The target is a DUF943 family protein from Escherichia coli.

Target sequence: MRPVQILYTYSDAGNSVFLVVDHLPWTDSDKINWYLKHQNEIKNQHPLPEGSWHTWYVIDIGNGFTDYKKYIEGPYEDLYCFPTIKSNDNCIVKNYLMVINE

Starting minibinder: MSLLKKLYKIIFIPPKSKKEAIKILKKLLKKLDKVADKEDDDEAQKVYQKIFAYLQFYMGDEFQALMNKAKDNPKKELKVMKKSIKKVLKKL

Modelled complex:
Amino acid sequence: MRPVQILYTYSDAGNSVFLVVDHLPWTDSDKINWYLKHQNEIKNQHPLPEGSWHTWYVIDIGNGFTDYKKYIEGPYEDLYCFPTIKSNDNCIVKNYLMVINE
Amino acid sequence: MSLLKKLYKIIFIPPKSKKEAIKILKKLLKKLDKVADKEDDDEAQKVYQKIFAYLQFYMGDEFQALMNKAKDNPKKELKVMKKSIKKVLKKL
């Protein structure tokens, strides 16, 4: 089984981190085990400002980044658009694989 | 929010199908009825927080607006959570 690759990371001023990944393990247990094994490495690379609550969004890359103006498969609320990507193709479908609140 | 008194580490994995989502939400609705009068209990707090995660996922800002109208009133917050679970179940 090939390792998970984190393709893109974004922090929205310190309360949330978005991780765009190429895949996660198939079962819920294996997803949780992946996070537990790698959480310290992820947190060291993306330290959050001091606060009592943080949210991590792990998102499947799916069909890749798209332009919100060209998105017709559903409502605009399906998309998250990263302000740090300097291209019109800066949005992905919010296909959350897991969300961690801590 | 007056209903959530403790914040626990929660790992949320969205349901993979409508059938799975329906099963989980029906179970959470039953658990909500069992813990509705035990707001300080650790188990009740975990149930409320898990329901919050599912409703935030399915309803987004609509759920937040409803909870904000009910803030400072645990009875109203519980009613909002229960009605919202039923609303999501109707849509699935």
């Amino acid at each position: 089984m090939r390792p998970v690759q984190i393709l893109y990371t974004y922090s929205d001023a310190g309360n949330s981190v978005f991780l765009v990944v190429d895949h996660l393990p198939w079962t819920d247990s294996d997803k949780i085990n992946w996070y537990l094994k790698h959480q310290n490495e992820i947190k060291n690379q993306h330290p959050l400002p001091e606060g009592s609550w943080h949210t991590w969004y792990v998102i499947d890359i799916g069909n890749g980044f798209t332009d919100y103006k060209k998105y017709i498969e559903g409502p605009y609320e399906d998309l998250y658009c990263f302000p740090t990507i300097k291209s019109n193709d800066n949005c992905i479908v919010k296909n959350y694989l897991m969300v961690i609140n801590e | 929010m007056s209903l959530l008194k403790k914040l626990y580490k929660i790992i949320f994995i969205p349901p993979k199908s409508k059938k799975e989502a329906i099963k989980i939400l029906k179970k959470l609705l039953k658990k909500l009825d069992k813990v509705a009068d035990k707001e300080d209990d650790d188990e009740a707090q975990k149930v409320y927080q898990k329901i919050f995660a599912y409703l935030q996922f399915y309803m987004g800002d609509e759920f937040q607006a409803l909870m904000n109208k009910a803030k400072d009133n645990p009875k109203k917050e519980l009613k909002v959570m229960k009605k919202s679970i039923k609303k999501v179940l109707k849509k699935l």

Every structure and effect here comes from comparing computed models, and none is measured.

## Mutant 1

We begin with K to R at position 9, I to L at 10 and P to K at 14. The binder's K9 hydrogen-bonds to target Q39 and forms a salt bridge with E102, close to the positive K43. Binder I10 pairs backbones with target N101, and P14 rests on target Y96.

Against the starting design, predicted affinity falls sharply. The model cannot place this binder reliably, so no contacts tell us which substitution is responsible.

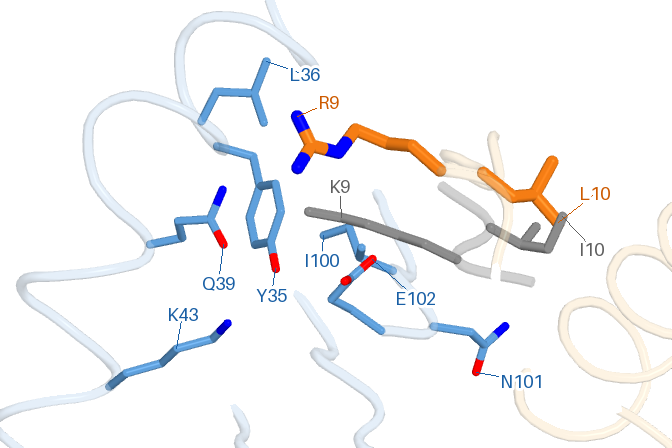
K to R at 9 and I to L at 10 near target Q39, K43, N101 and E102, with old side chains gray, new ones orange and target residues blue. Each close-up shows one of several predicted models, with close polar atoms joined by dashes; the description keeps to bonds found in a majority of the models.

## Mutant 2

Now take K to Q at position 9 alone, the lysine beside target Q39, K43 and E102.

The change is predicted to help binding, and this becomes our working design. Q9 hydrogen-bonds to target Q39 and E102 and lies against I100. A neutral amide probably keeps the polar partners while escaping repulsion from K43, which appears worth giving up the salt bridge.

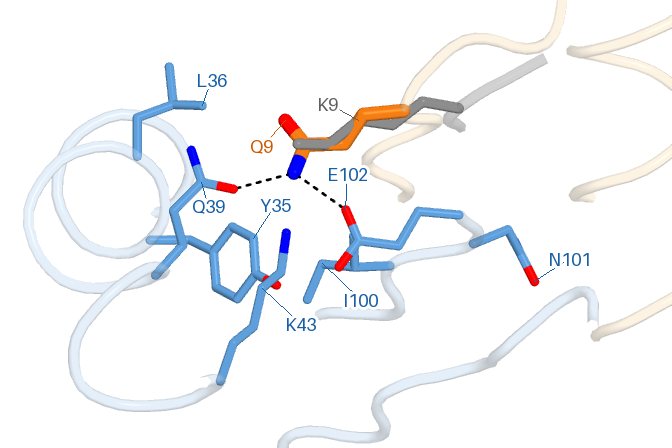
K to Q at 9, with target Q39, K43, I100 and E102.

## Mutant 3

Next come Q to K at position 56 and P to A at 74. Binder Q56, on the second helix, only grazes target T55, Y57 and N101, while P74 has no lasting target contact.

This mutant models as an improved binder, and we keep both substitutions. K56 hydrogen-bonds to target T55, whereas A74 stays uninvolved. The lysine's longer reach is the likelier explanation, though it is not isolated.

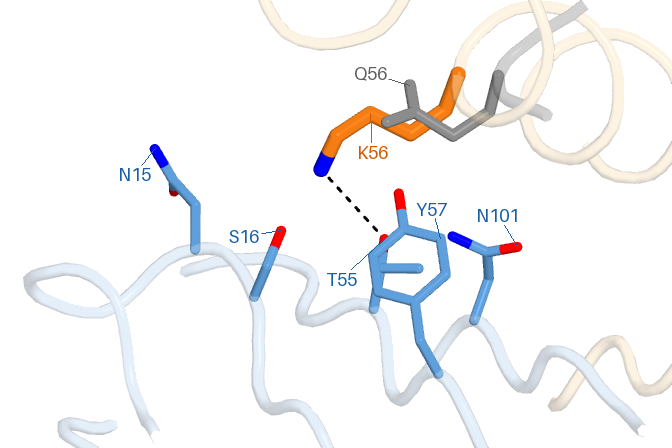
Q to K at 56, with target T55, Y57 and N101.

## Mutant 4

Here we pair L to F at position 7 with I to V at 10. Binder L7 leans on target W53, and I10, in the binder's strand, makes a backbone hydrogen bond with target N101.

The pair is predicted to leave binding about unchanged, and we keep neither. F7 still meets W53 and V10 retains the backbone bond, although a level result can hide opposing effects.

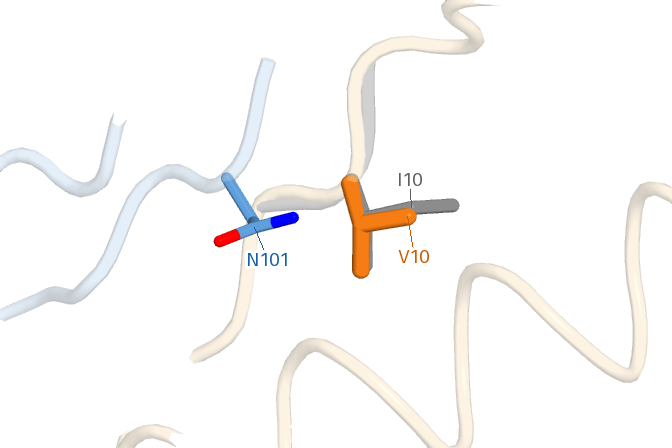
I to V at 10, beside target N101.

## Mutant 5

What about I to V at position 10 alone, still opposite target N101?

Predicted binding worsens, so I10 stays. The backbone bond survives, and the contacts offer no clear explanation. Valine is a carbon smaller and may fill the space less well, and F7 may have compensated in the previous mutant.

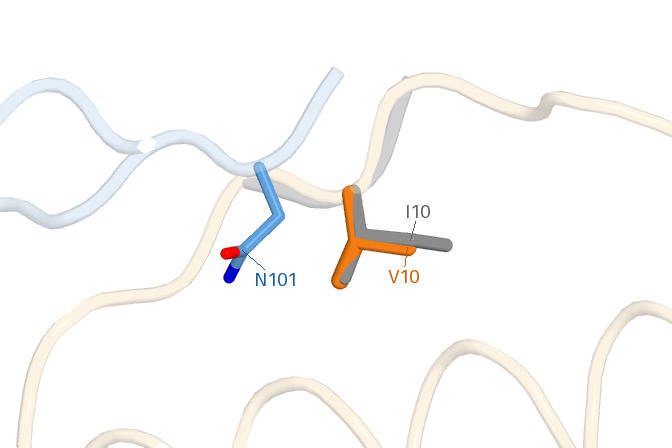
The single substitution I to V at 10, with target N101.

## Mutant 6

We try I to N at position 24 and F to L at 57. Binder I24 makes no persistent target contact, while F57, on the second helix, sits against target Y96 and V99.

Relative to the working design, modelled affinity rises, and both carry forward. N24 remains out of contact, and L57 keeps only Y96. Binder F52 now reaches target N101 and K56 settles against T55, so the smaller leucine may let this helix seat better.

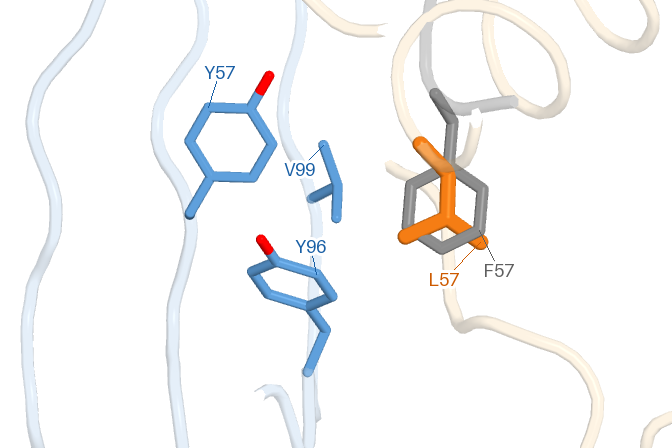
F to L at 57, with target Y96 and V99.

## Mutant 7

This mutant combines L to I at position 4, P to S at 14 and Q to W at 64. Binder L4 touches target W53, P14 touches Y96, and Q64 skims S52 and W53.

The combination is predicted to hurt binding badly, and we drop it. No dependable complex emerges. Losing proline's rigidity could loosen the loop after the binder's strand, but the other substitutions may be equally to blame.

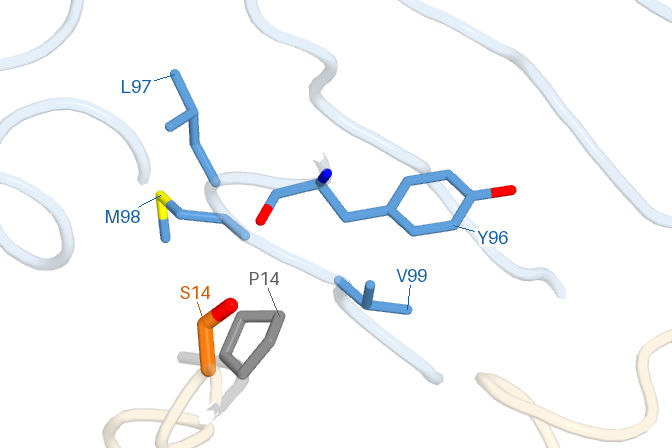
P to S at 14, laid onto the earlier design's pose, with target Y96, L97, M98 and V99.

## Mutant 8

Now we make M to Q at position 1, I to L at 11 and D to G at 37. Of these binder residues, only I11 holds a steady contact, nestling among target I32, L36 and I100.

The result is a better predicted binder and our new working design. L11 keeps those partners and adds target Y35, while Q1 and G37 remain off the interface. Leucine branches farther from the backbone, which may suit this hydrophobic patch between helix and strand, though it is not tested alone.

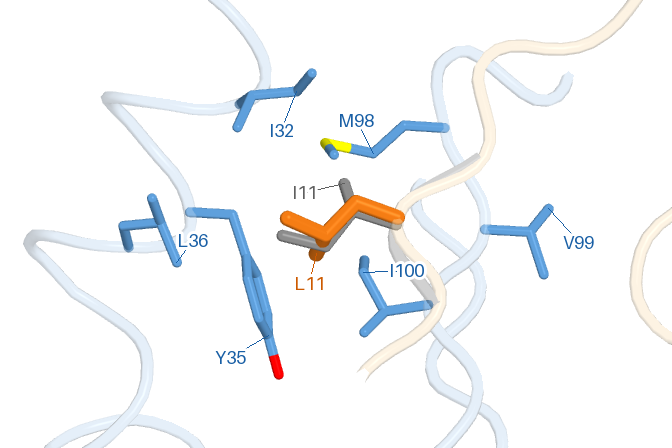
I to L at 11, with target I32, Y35, L36 and I100.

## Mutant 9

Consider K to R at position 50 with L to E at 66, two helical binder positions without stable target contacts.

The calculation predicts essentially unchanged binding, and the working design stands. Neither new side chain engages the target, which probably explains the indifference.

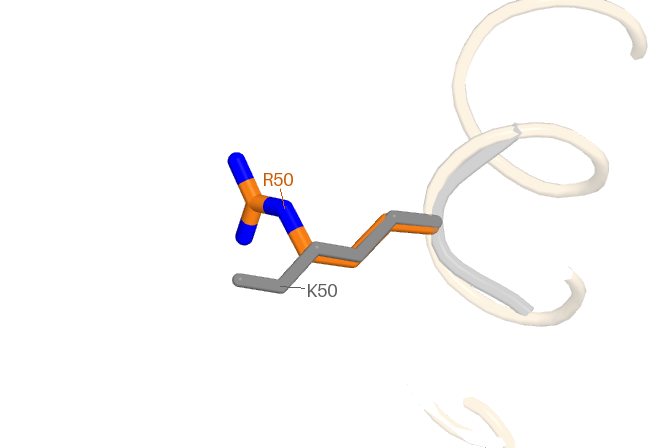
K to R at 50, with no target residue near enough to draw.

## Mutant 10

Next are I to K at position 13 and K to L at 71. Binder I13 lies against target D28, K31 and M98, and K71 just brushes G51.

Predicted binding worsens greatly, so both are discarded. There is no trustworthy pose to inspect. A lysine at 13 might pair with D28, but it would also put charge beside K31 and replace a hydrophobic contact, a plausible cost.

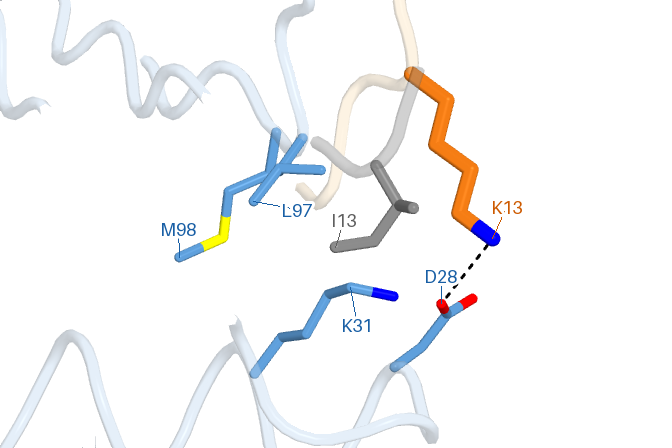
I to K at 13, with target D28, K31 and M98.

## Mutant 11

We combine I to T at position 10 with K to H at 56. Binder I10 now touches target W53 and N101 alongside its backbone pairing. K56 hydrogen-bonds to target T55, lies along T55 and N101, and has a backbone bond with Y57.

Computed affinity drops far below the working design's, and we keep neither. T10 adds a hydrogen bond to N101 but gives up W53, and H56 loses steady contact altogether. The new bond apparently cannot repay the lost packing and anchorage.

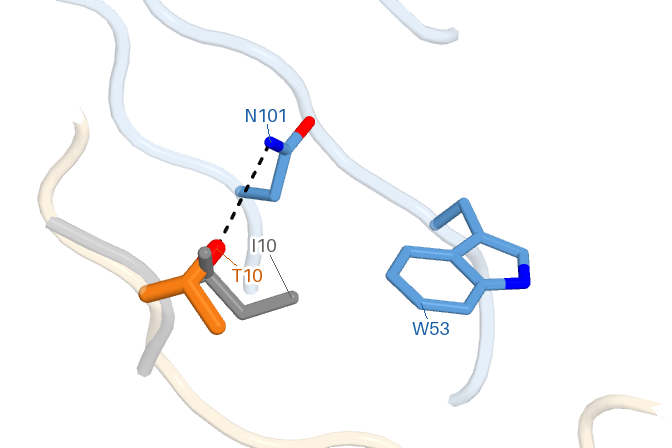
I to T at 10, with target W53 and N101.

## Mutant 12

Here the substitutions are F to Y at position 12 and D to N at 61. Binder F12 meets target V99 through both backbone and side chain, while D61 sits near the like-charged target D12.

Together they are predicted to hurt binding severely, and are set aside. Y12 keeps V99, and N61 turns the repulsion into a hydrogen bond, so the local contacts don't explain the loss. It may lie elsewhere, since binder I10 and F52 both lose side-chain contact with target N101.

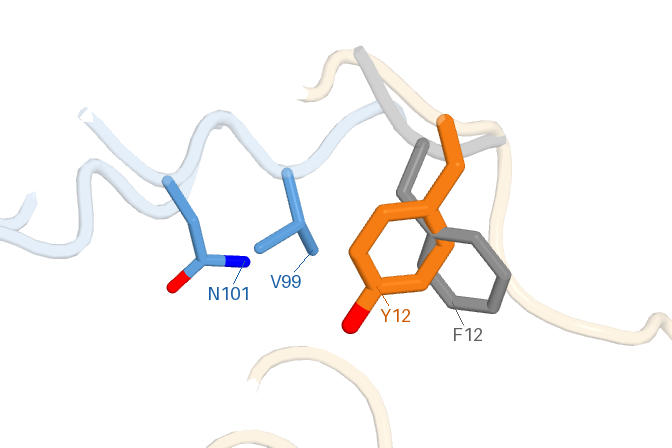
F to Y at 12, with target V99 and N101.

## Mutant 13

We now reverse an earlier substitution, with L to F at position 57, where the binder's leucine touches target Y96.

This mutant behaves as a weaker binder in the model, so L57 remains. F57 regains target V99, but neighbouring binder K56 loses its packing against T55 and N101. That supports the idea that leucine leaves the helix room to seat.

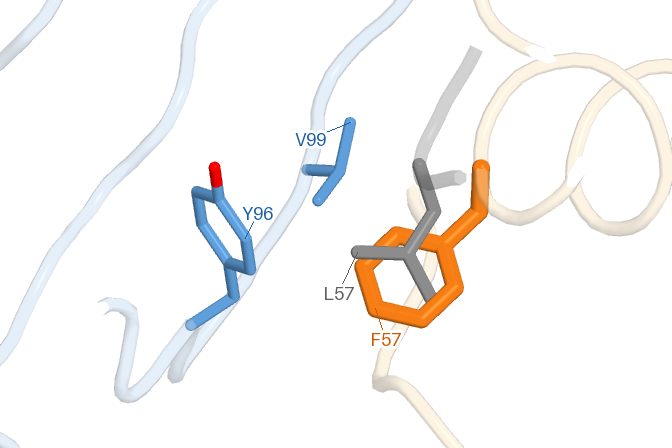
L to F at 57, with target Y96 and V99.

## Mutant 14

Take Q to I at position 9, K to L at 56 and L to M at 57. Binder Q9 hydrogen-bonds to target Q39 and E102, K56 bonds to T55, and L57 meets Y96.

We get a prediction of much weaker binding, and carry nothing forward. The model finds no convincing arrangement. Hydrocarbon side chains at 9 and 56 cannot supply those hydrogen bonds, which is a likely contributor.

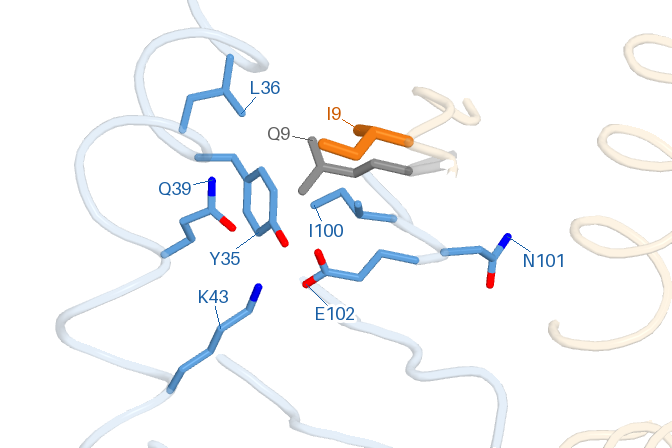
Q to I at 9, with target Q39, I100 and E102.

## Mutant 15

F to Y at position 12 returns, now with F to M at 52. Binder F12 lies on target V99, and F52 spans target W53 and N101.

Modelled binding worsens, and the working design stays. Y12 retains V99, but M52 holds only W53. As in the other Y12 mutant, binder I10 loses its packing against W53 and N101, hinting that the added hydroxyl shifts the strand.

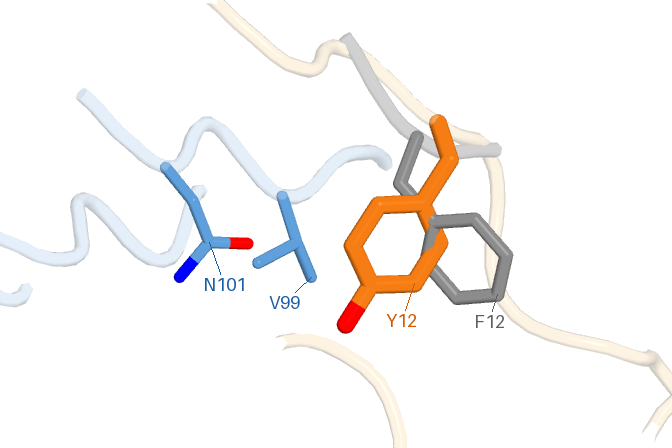
F to Y at 12, beside target V99 and N101.

## Mutant 16

Now we try L to V at position 4 and F to Y at 52. Both binder residues touch target W53, and F52 also reaches N101.

Against the working design, expected affinity falls, so neither stays. Both new residues keep their partners, leaving the cause unclear. Valine's shorter reach or a poorly accommodated hydroxyl could contribute.

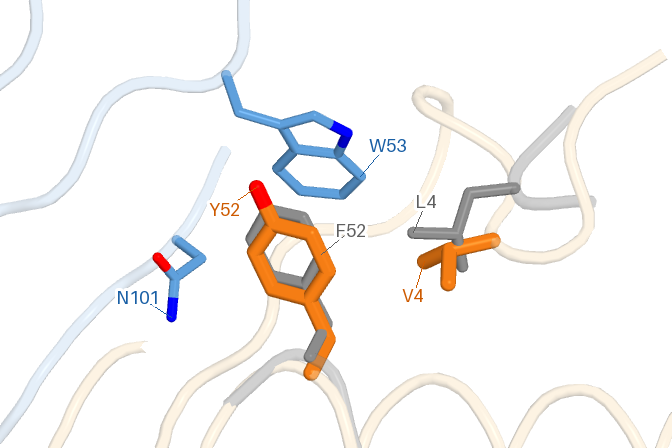
F to Y at 52 and L to V at 4, with target W53 and N101.

## Mutant 17

This mutant has Q to F at position 9, D to E at 61 and Q to E at 64. Binder Q9 bonds to target Q39 and E102, D61 is near target D12, and Q64 lightly contacts N15, S52 and W53.

The change is predicted to hurt binding heavily, and we discard it. With no reliable complex, we can only infer that a bulky ring suits the polar site poorly, or that more negative charge near D12 is unwelcome.

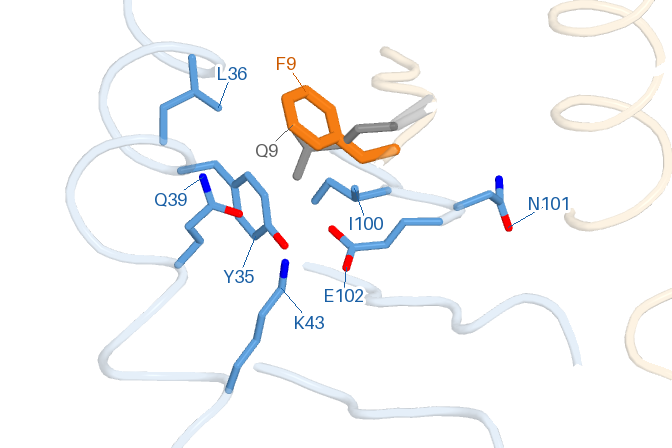
Q to F at 9, with target Q39, K43 and E102.

## Mutant 18

Next come F to V at position 52 and K to V at 56. Binder F52 contacts target W53 and N101, and K56 is hydrogen-bonded to T55.

The model gives a severely compromised binder, which we leave behind. V52 loses N101, while V56 touches target T55, Y57 and N101 without hydrogen bonds. Valine probably lacks the reach these positions need, and it also tends to destabilize helices.

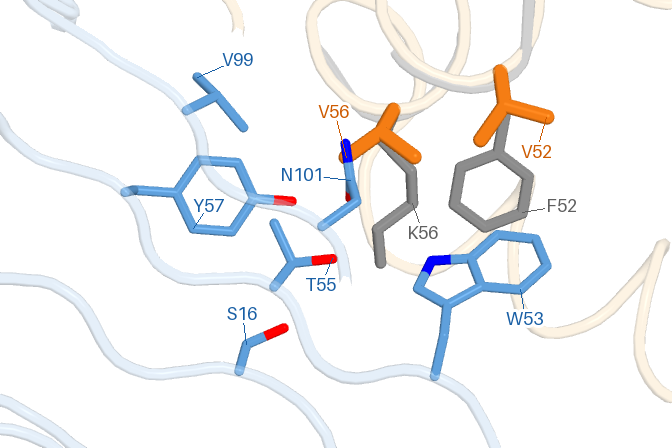
K to V at 56 and F to V at 52, with target W53, T55, Y57 and N101.

## Mutant 19

We make Y to F at position 8 and K to Q at 56. Binder Y8 only grazes target W53, N101 and E102, while K56 engages T55, Y57 and N101.

The pair is predicted to weaken binding, and neither is kept. F8 remains marginal, and Q56 hydrogen-bonds to Y57 but not T55. This fits a preference for lysine's bond to T55, though position 56 never changes alone.

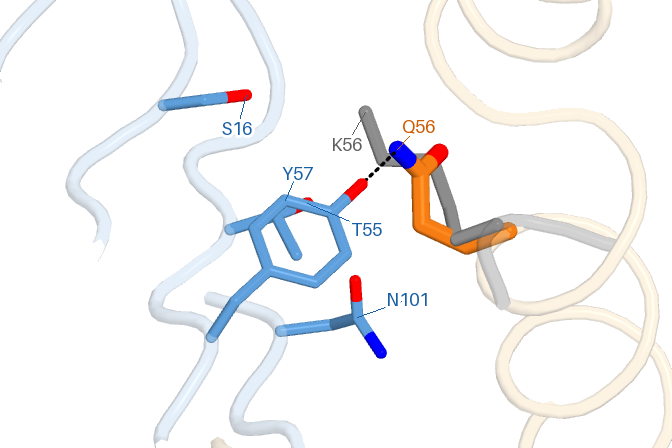
K to Q at 56, with target T55, Y57 and N101.

## What this target wants

The best design is mutant 8, predicted to bind far better than the start. It carries Q1, Q9, L11, N24, G37, K56, L57 and A74.

Final sequence: QSLLKKLYQILFIPPKSKKEAIKNLKKLLKKLDKVAGKEDDDEAQKVYQKIFAYLKLYMGDEFQALMNKAKDNAKKELKVMKKSIKKVLKKL

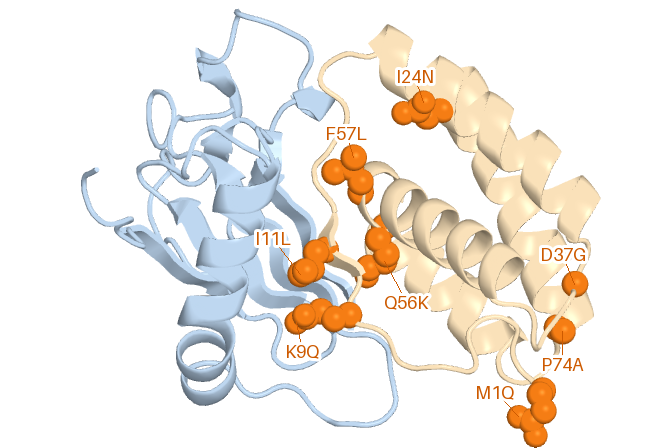
The final complex, with the target pale blue, the binder pale orange and side chains that differ from the start as orange spheres.

The predictions favor a short binder strand paired with the target's, I10 against N101 and F12 against V99. Around it they favor nonpolar side chains, with binder L11 in the patch formed by target I32, Y35, L36 and I100, I13 against M98, and P14 against Y96. At binder position 9, neutral, polar glutamine is preferred, bridging target Q39 and E102 without bringing charge near K43.

On the binder's second helix, they favor phenylalanine at 52, joining L4 and I10 around target W53, lysine at 56 to reach T55, and leucine at 57 against Y96.

The clearest things to avoid, from single substitutions, are lysine at 9, valine at 10 and phenylalanine at 57. With less certainty, since they appear only in combinations, the predictions also disfavor hydrophobic residues at 9, tyrosine at 12, lysine at 13, and the replacements tried for P14, F52 and K56.